# An antibody Fv interface with the carrier domain of vibriobactin-specific isochorismatase

The surface covered by the antibody Fv was a patch of helices and connecting loops, with exposed hydrophobic side chains among polar and acidic ones. It belonged to the carrier domain of vibriobactin-specific isochorismatase from Vibrio cholerae serotype O1. However plausible they appear, all structures and binding effects described here were computed, not measured.

Target sequence: KLTGLSLRTMQHDVAAALNLSVDEVDVQENLLFLGLDSIRAIQLLEKWKAQGADISFAQLMEHVTLQQWWQTIQANL

Starting Fv: VH: QVQLVQSGAEVKKPGASVKVSCKASGYTFTRYQIHWVRQAPGQGLEWMGYILPFKGEAKYNEKFKGKATMTSDTSASTAYMELSSLRSDDTAVYYCARPTTSPGLSFGYWGQGTTVTVSS VL: DIVMTQSPSTLSASVGDRVTITCKASQSVFRFFAWYQQKPGKAPKLLISDISKLQSGVPSRFSGSGSGTEFTLTISSLQPDDFATYFCQQSLMPPFTFGQGTKLEIK

Here is the predicted structure of the unmutated complex.
Amino acid sequence: KLTGLSLRTMQHDVAAALNLSVDEVDVQENLLFLGLDSIRAIQLLEKWKAQGADISFAQLMEHVTLQQWWQTIQANL
Amino acid sequence: QVQLVQSGAEVKKPGASVKVSCKASGYTFTRYQIHWVRQAPGQGLEWMGYILPFKGEAKYNEKFKGKATMTSDTSASTAYMELSSLRSDDTAVYYCARPTTSPGLSFGYWGQGTTVTVSS
Amino acid sequence: DIVMTQSPSTLSASVGDRVTITCKASQSVFRFFAWYQQKPGKAPKLLISDISKLQSGVPSRFSGSGSGTEFTLTISSLQPDDFATYFCQQSLMPPFTFGQGTKLEIK
């Protein structure tokens, strides 16, 4: 059960982590190329797990875009 | 095809600075980081940092903060790294590199290297 | 910093030999691990990404394996073109450190 988690809130979370505006986080762009590193990705995943995401870091990192991450979370509910 | 072409060799005296260029072609310059890696004579590879061309921001290995300045010129599809206050132990080959499209940041494309020699 | 330690530092081998090079990370790097080949005077060349994913144009005699903190590069039947220095690298977190290198020499 997801609590307050959506593609849009994840977009805001990534933007905050990278010090970008939300509009600069293209949900179809490779997040590592925007400057997201594995440390930040782990921290974001822990936050999203507290909101009900039920996936591992390994599952998350099979993909590199926010849209794919959201789809992975949705598929594991 | 993706190609990174670096500026030519430089011979400098201690205390000088040098700016190495890395001209990119064959892809959308702003979509990929450009990393810098150095290799001192007879030594291994050492990651120095990268530049994010779309935002003009760099991230540095702490070892090279204050020594290296990484910039880019989007209109020229060129990344730059400037080394300041050169010392003899800055003598090395400096490479630029771009990641592949794989999930990790594996460097699939490399410039030919720029030799910087610092001698008194 | 994640320390990447290769062994051996130098390896002498003959054409046709099976050789292995190991790399240990000071902490788990998951799949964020790659192998590079470098010949004198040339830039490094990416051989294997994501532990075991062979790059386009790299001969099938090269393979990568491992998990967590220990990784292996294997050349099943050494060819003259394979004499070079090999580096591992982690890309989990900055600084994206390389191993110290393994020089593969003839004989």

Numbering ran sequentially along each chain, without an antibody scheme. Binder residues are marked VH or VL, and unmarked residues are the target's. Each mutant was built from and compared with the parent, the best design up to that point.

In the starting model, VH covered L20, the stretch from L32 to G35, and V64. VH R31 formed a salt bridge with E29, and VH Q33 hydrogen-bonded to the L32 backbone. VL rested against the helical residues S38, F57 and M61.

## CDR-L3 and CDR-H3

VL M93→F left predicted binding essentially unchanged. The methionine had no stable partner, whereas the phenylalanine lay against S38, I39 and I42. VH contacts shifted as well: the hydrogen bond from VH Q33 and some packing by VH P99 and VH L105 were lost, while R40 paired with VH E57 but approached the like-charged VH K55. Gains and losses may have cancelled, and the parent was kept.

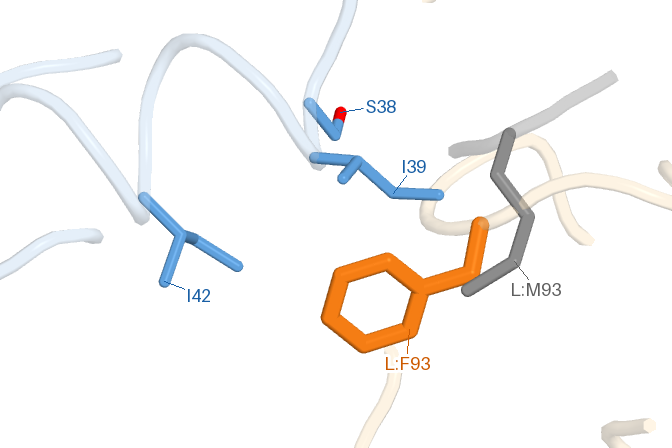
VL M93→F beside S38, I39 and I42, with the old side chain in gray, the new one in orange and target residues in blue. Dashes in these pictures mark polar contacts in a single prediction; the text follows the consensus of the predictions, so the two can differ.

With VH P103→Y, predicted binding was greatly reduced. This CDR-H3 proline had rested on V64, and the mutant could not be placed reliably on the target. Proline restricts the backbone and is far smaller than tyrosine, so a changed loop shape or crowding could have been responsible. The substitution was dropped.

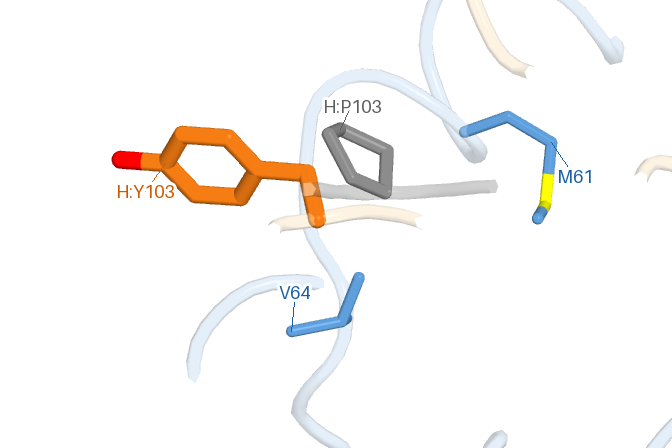
VH P103→Y, shown with target residues M61 and V64.

The CDR-H3 mutant VH P99→I/VH S106→A was predicted to bind more weakly and was set aside. Isoleucine lay against F33 as proline had, neither side chain at VH 106 held a steady contact, and VL M93 gained packing on S38. These contacts did not explain the decline.

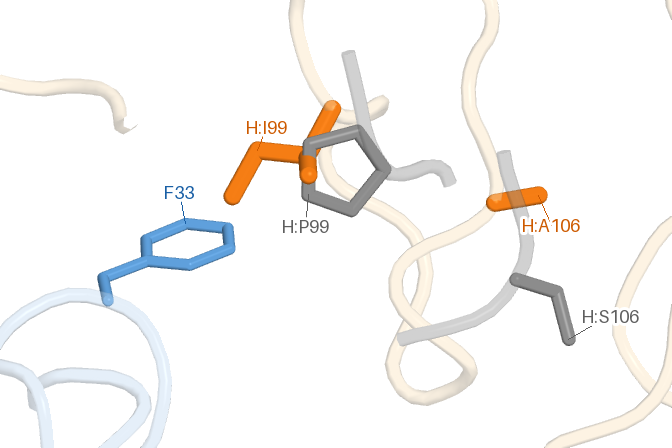
VH P99→I/VH S106→A, shown with target residue F33.

VH K55→R/VH P99→F/VL M93→I also reduced predicted binding. In the parent, VH K55 of CDR-H2 had lain along L20 and VH P99 against F33, while VL M93 lacked a regular partner. The mutant gave no trustworthy bound model, so the loss could not be traced to one substitution, and none was retained.

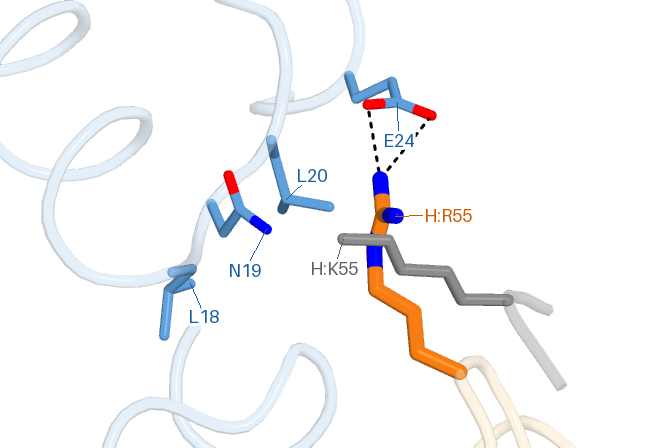
VH K55→R, shown with target residues L18, N19, L20 and E24.

## The CDR1 loops

VH Q33→V/VH T100→F/VL F32→M was predicted to bind much more weakly. VH Q33 had bonded to the L32 backbone, VH T100 had grazed F33, and VL F32 had covered M61. A valine side chain cannot form that hydrogen bond, which was one possible cause, but the mutant's placement was uncertain and the effects were not separable. The parent remained in place.

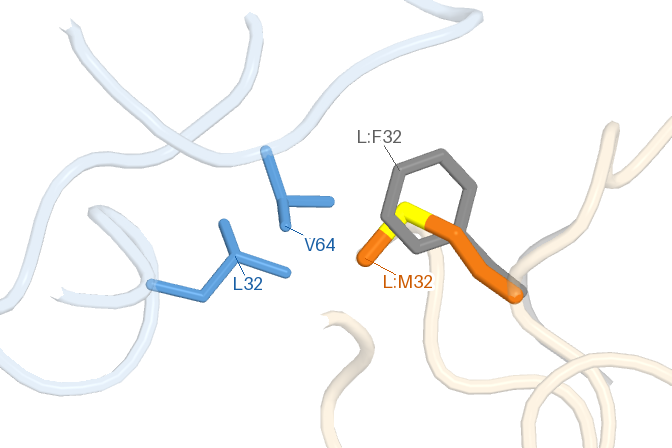
VL F32→M with target residues L32 and V64, the old binder superimposed on the new pose.

Predicted binding fell sharply for VH R31→L/VL R31→N. The VH arginine had paired with E29, and the VL arginine had lightly touched M61 and E62. No dependable pose emerged, although removing two positive charges near acidic residues plausibly cost electrostatic attraction. Both arginines were kept.

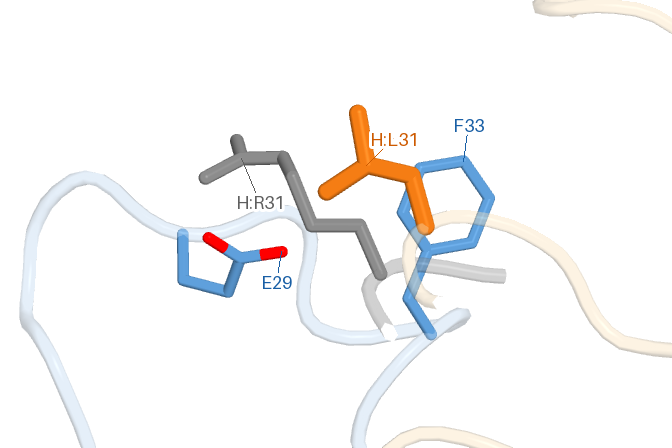
VH R31→L, shown with target residues E29 and F33.

## The VL face and the target helices

VL L92→F improved predicted binding. Leucine at this CDR-L3 position had reached only S38. Phenylalanine kept that contact and extended to I42 and F57, and its backbone formed a hydrogen bond with S38. The wider hydrophobic coverage, the new bond or both probably accounted for the gain, and this mutant became the parent.

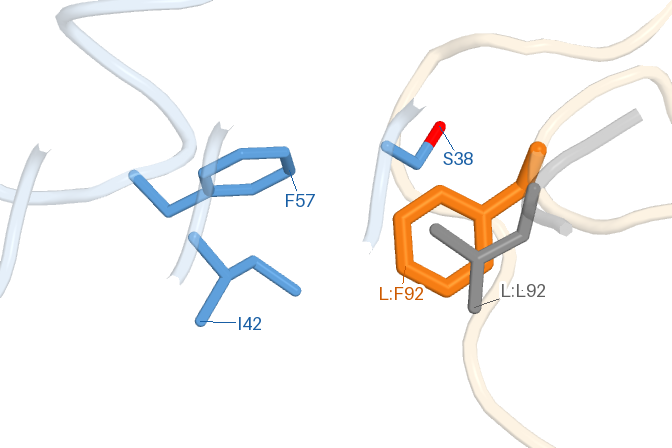
VL L92→F, shown with target residues S38, I42 and F57.

VH S102→G/VL F96→W made no appreciable difference to predicted binding. Neither original residue had engaged the target steadily. The glycine only brushed N30 and F33, and the tryptophan, despite its size, found no lasting partner. Other contacts were reshuffled, with VH K55 moving its hydrogen bond from the backbone of L18 to that of N19. The pair was not carried forward.

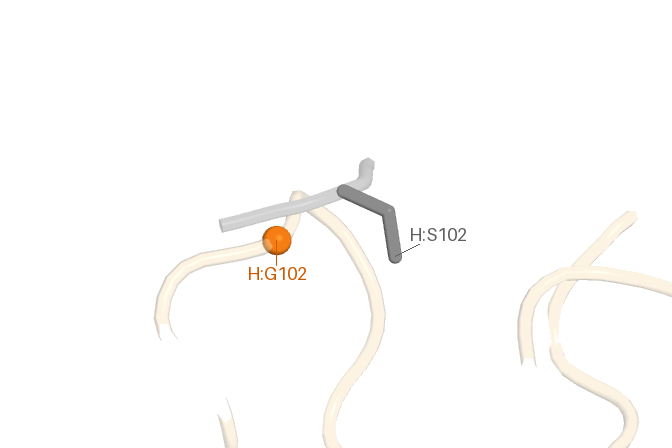
VH S102→G, with no target residue near enough to be drawn.

The mutant VH P99→I/VL F32→Y/VL F92→L was predicted to bind more tightly and replaced the parent. Where VL F32 had contacted M61 alone, tyrosine lay against L32, M61 and V64 and hydrogen-bonded to the M61 backbone. The restored VL L92 kept the backbone bond to S38 but exchanged I42 and F57 for M61, and VH I99 stayed on F33. Elsewhere, VH P103 gained contacts with N30 and V64, while VH Y32 left F33. The tyrosine, which adds a hydrogen-bonding group to an aromatic ring, was a reasonable candidate for the benefit, but it was never tested alone.

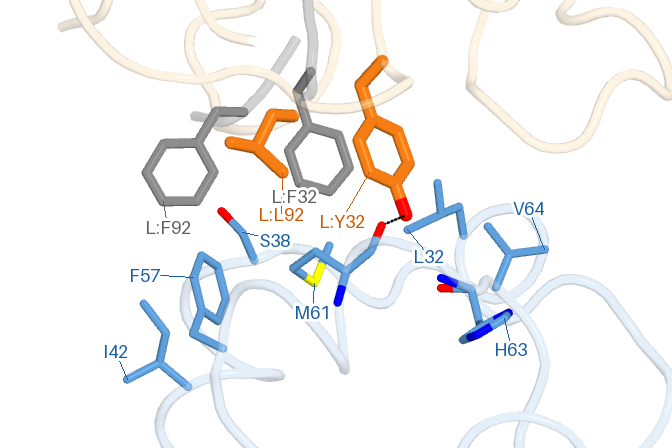
VL F92→L/VL F32→Y among target residues L32, S38, I42, F57, M61, H63 and V64.

VL F30→L/VL M93→F produced a large improvement in predicted binding, and both substitutions were adopted. The smaller VL L30, in CDR-L1, kept A58 and M61 but released F57. VL F93 packed against S38, I42 and F57, where methionine had merely skimmed S38. VL L92 also reached F57 and VH Y32 returned to F33, although VL R31 lost a hydrogen bond to the E62 backbone. Coverage of F57 thus passed from CDR-L1 to CDR-L3. Because VL M93→F alone had been neutral in the starting design, any contribution it made here presumably depended on its altered surroundings.

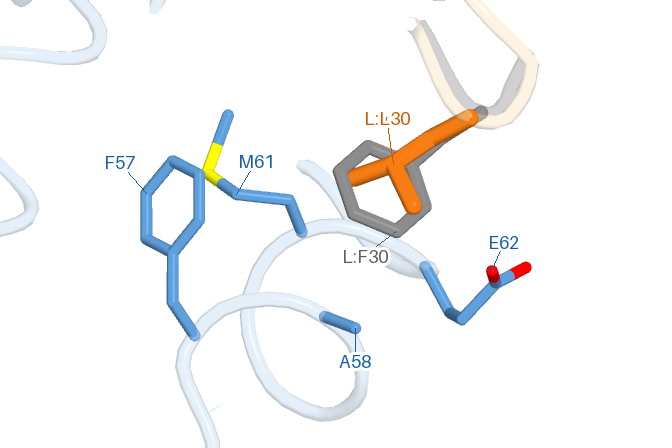
VL F30→L, shown with target residues F57, A58, M61 and E62.

## Around E62, D37 and F33

With VH G104→R, predicted binding was slightly improved. The CDR-H3 glycine had made no persistent contact, whereas arginine hydrogen-bonded to the E62 backbone. A long, positively charged hydrogen-bond donor probably suited this acidic spot, although no salt bridge appeared. The mutant became the parent.

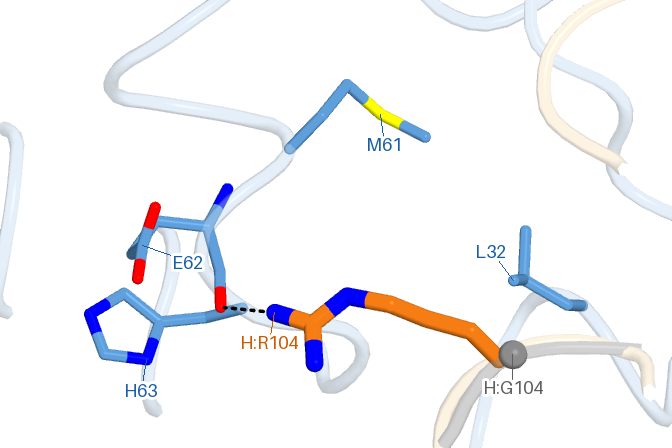
VH G104→R, shown with target residues L32, M61, E62 and H63.

VH T101→D/VL P94→L was predicted to bind a little more tightly and was carried forward. Aspartate, like threonine, scarcely met F33. In CDR-L3, the proline's glancing contacts with D37, S38 and I39 gave way to leucine packed against D37. VH K59 gained a hydrogen bond to the G35 backbone and VL F93 reached I39, while VH Y32 again lost F33. A closer fit of CDR-L3 may have helped, but neither substitution was isolated.

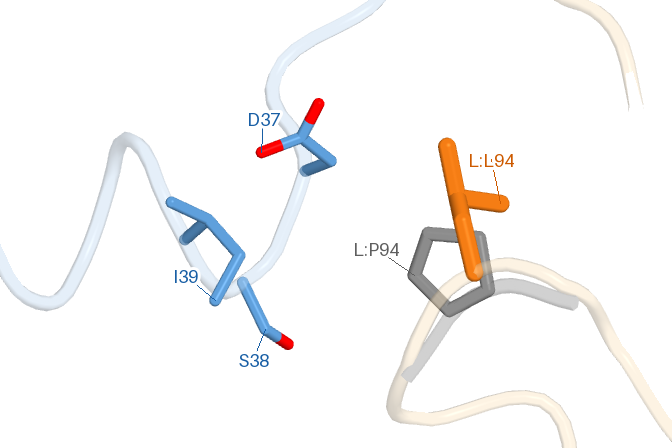
VL P94→L, shown with target residues D37, S38 and I39.

For VH T100→S/VL L94→R, predicted binding was about the same, and the parent was retained. Serine preserved the marginal contact with F33. Arginine kept the packing on D37 and added a salt bridge, but VH K59 lost both its own bridge to D37 and its bond to G35. One partner for the carboxylate seemed to have replaced another without net benefit.

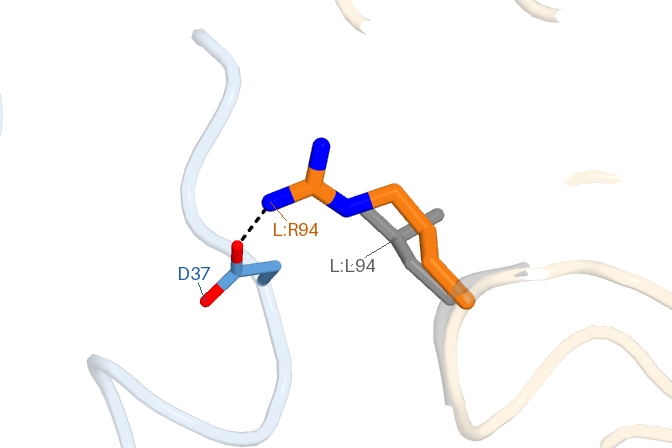
VL L94→R, shown with target residue D37.

VH D101→P/VH F107→L/VL L94→N likewise left predicted binding effectively unchanged and was not adopted. VH 101 still only grazed F33, and VH 107 still had no steady partner. Asparagine gave up the packing on D37, and VL F93 lost I39 and I42. Renewed contacts of VH Y32 with F33 and VH L52 with G35 may have compensated.

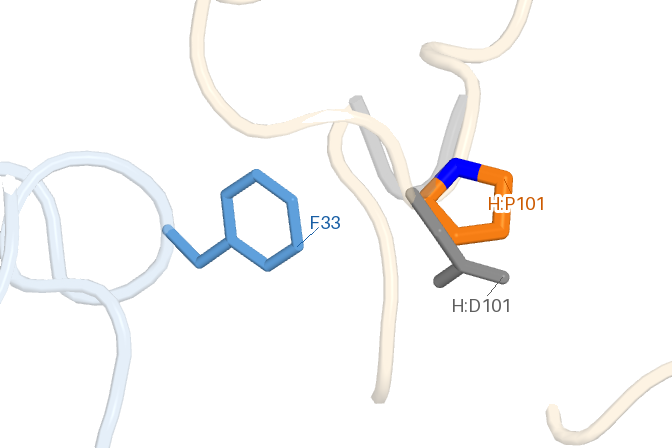
VH D101→P, shown with target residue F33.

## The whole interface

The best design carried VH P99→I/VH T101→D/VH G104→R and VL F30→L/VL F32→Y/VL M93→F/VL P94→L. It was predicted to bind much more tightly than the starting Fv, and its interface was modelled with confidence.

Final Fv: VH: QVQLVQSGAEVKKPGASVKVSCKASGYTFTRYQIHWVRQAPGQGLEWMGYILPFKGEAKYNEKFKGKATMTSDTSASTAYMELSSLRSDDTAVYYCARITDSPRLSFGYWGQGTTVTVSS VL: DIVMTQSPSTLSASVGDRVTITCKASQSVLRYFAWYQQKPGKAPKLLISDISKLQSGVPSRFSGSGSGTEFTLTISSLQPDDFATYFCQQSLFLPFTFGQGTKLEIK

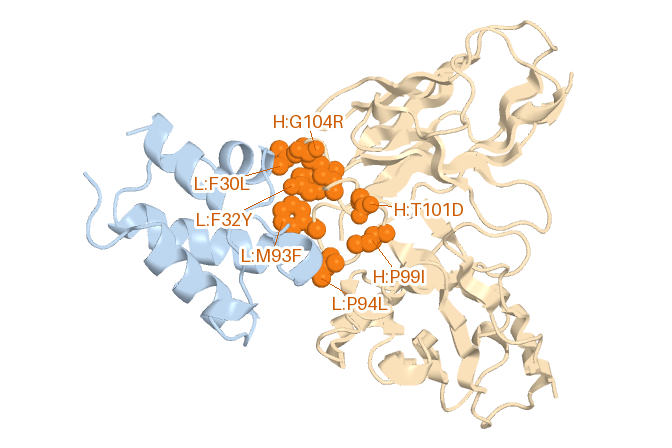
The final complex, with the target in pale blue, the binder in pale orange and side chains that differ from the start as orange spheres.

The predictions favored hydrophobic VL side chains over the target helices: leucine at VL 30 on A58, leucine at VL 92 on F57, and an aromatic ring at VL 93 spanning S38, I39, I42 and F57. Tyrosine at VL 32 combined packing on L32 and M61 with a hydrogen bond. These residues were favored as a set, since phenylalanine at VL 92 had been preferred in the starting background. On the VH side, nonpolar residues carried the packing, with VH I99 and VH L105 on F33, VH F54 on L34 and VH P103 on V64, although isoleucine was never shown to surpass proline at VH 99.

The favored polar contacts mostly joined long hydrogen-bond donors to the target backbone: VH Q33 to L32, VH K55 to L18, VH K59 to G35 and VH R104 to E62. One positive partner appeared sufficient for D37, and VL 94 tolerated varied side chains. The predictions argued against tyrosine in place of VH P103, against removing both CDR1 arginines together, and against the combinations that put phenylalanine at VH 99 or VH 100, the latter of which also sacrificed VH Q33 and the aromatic ring at VL 32.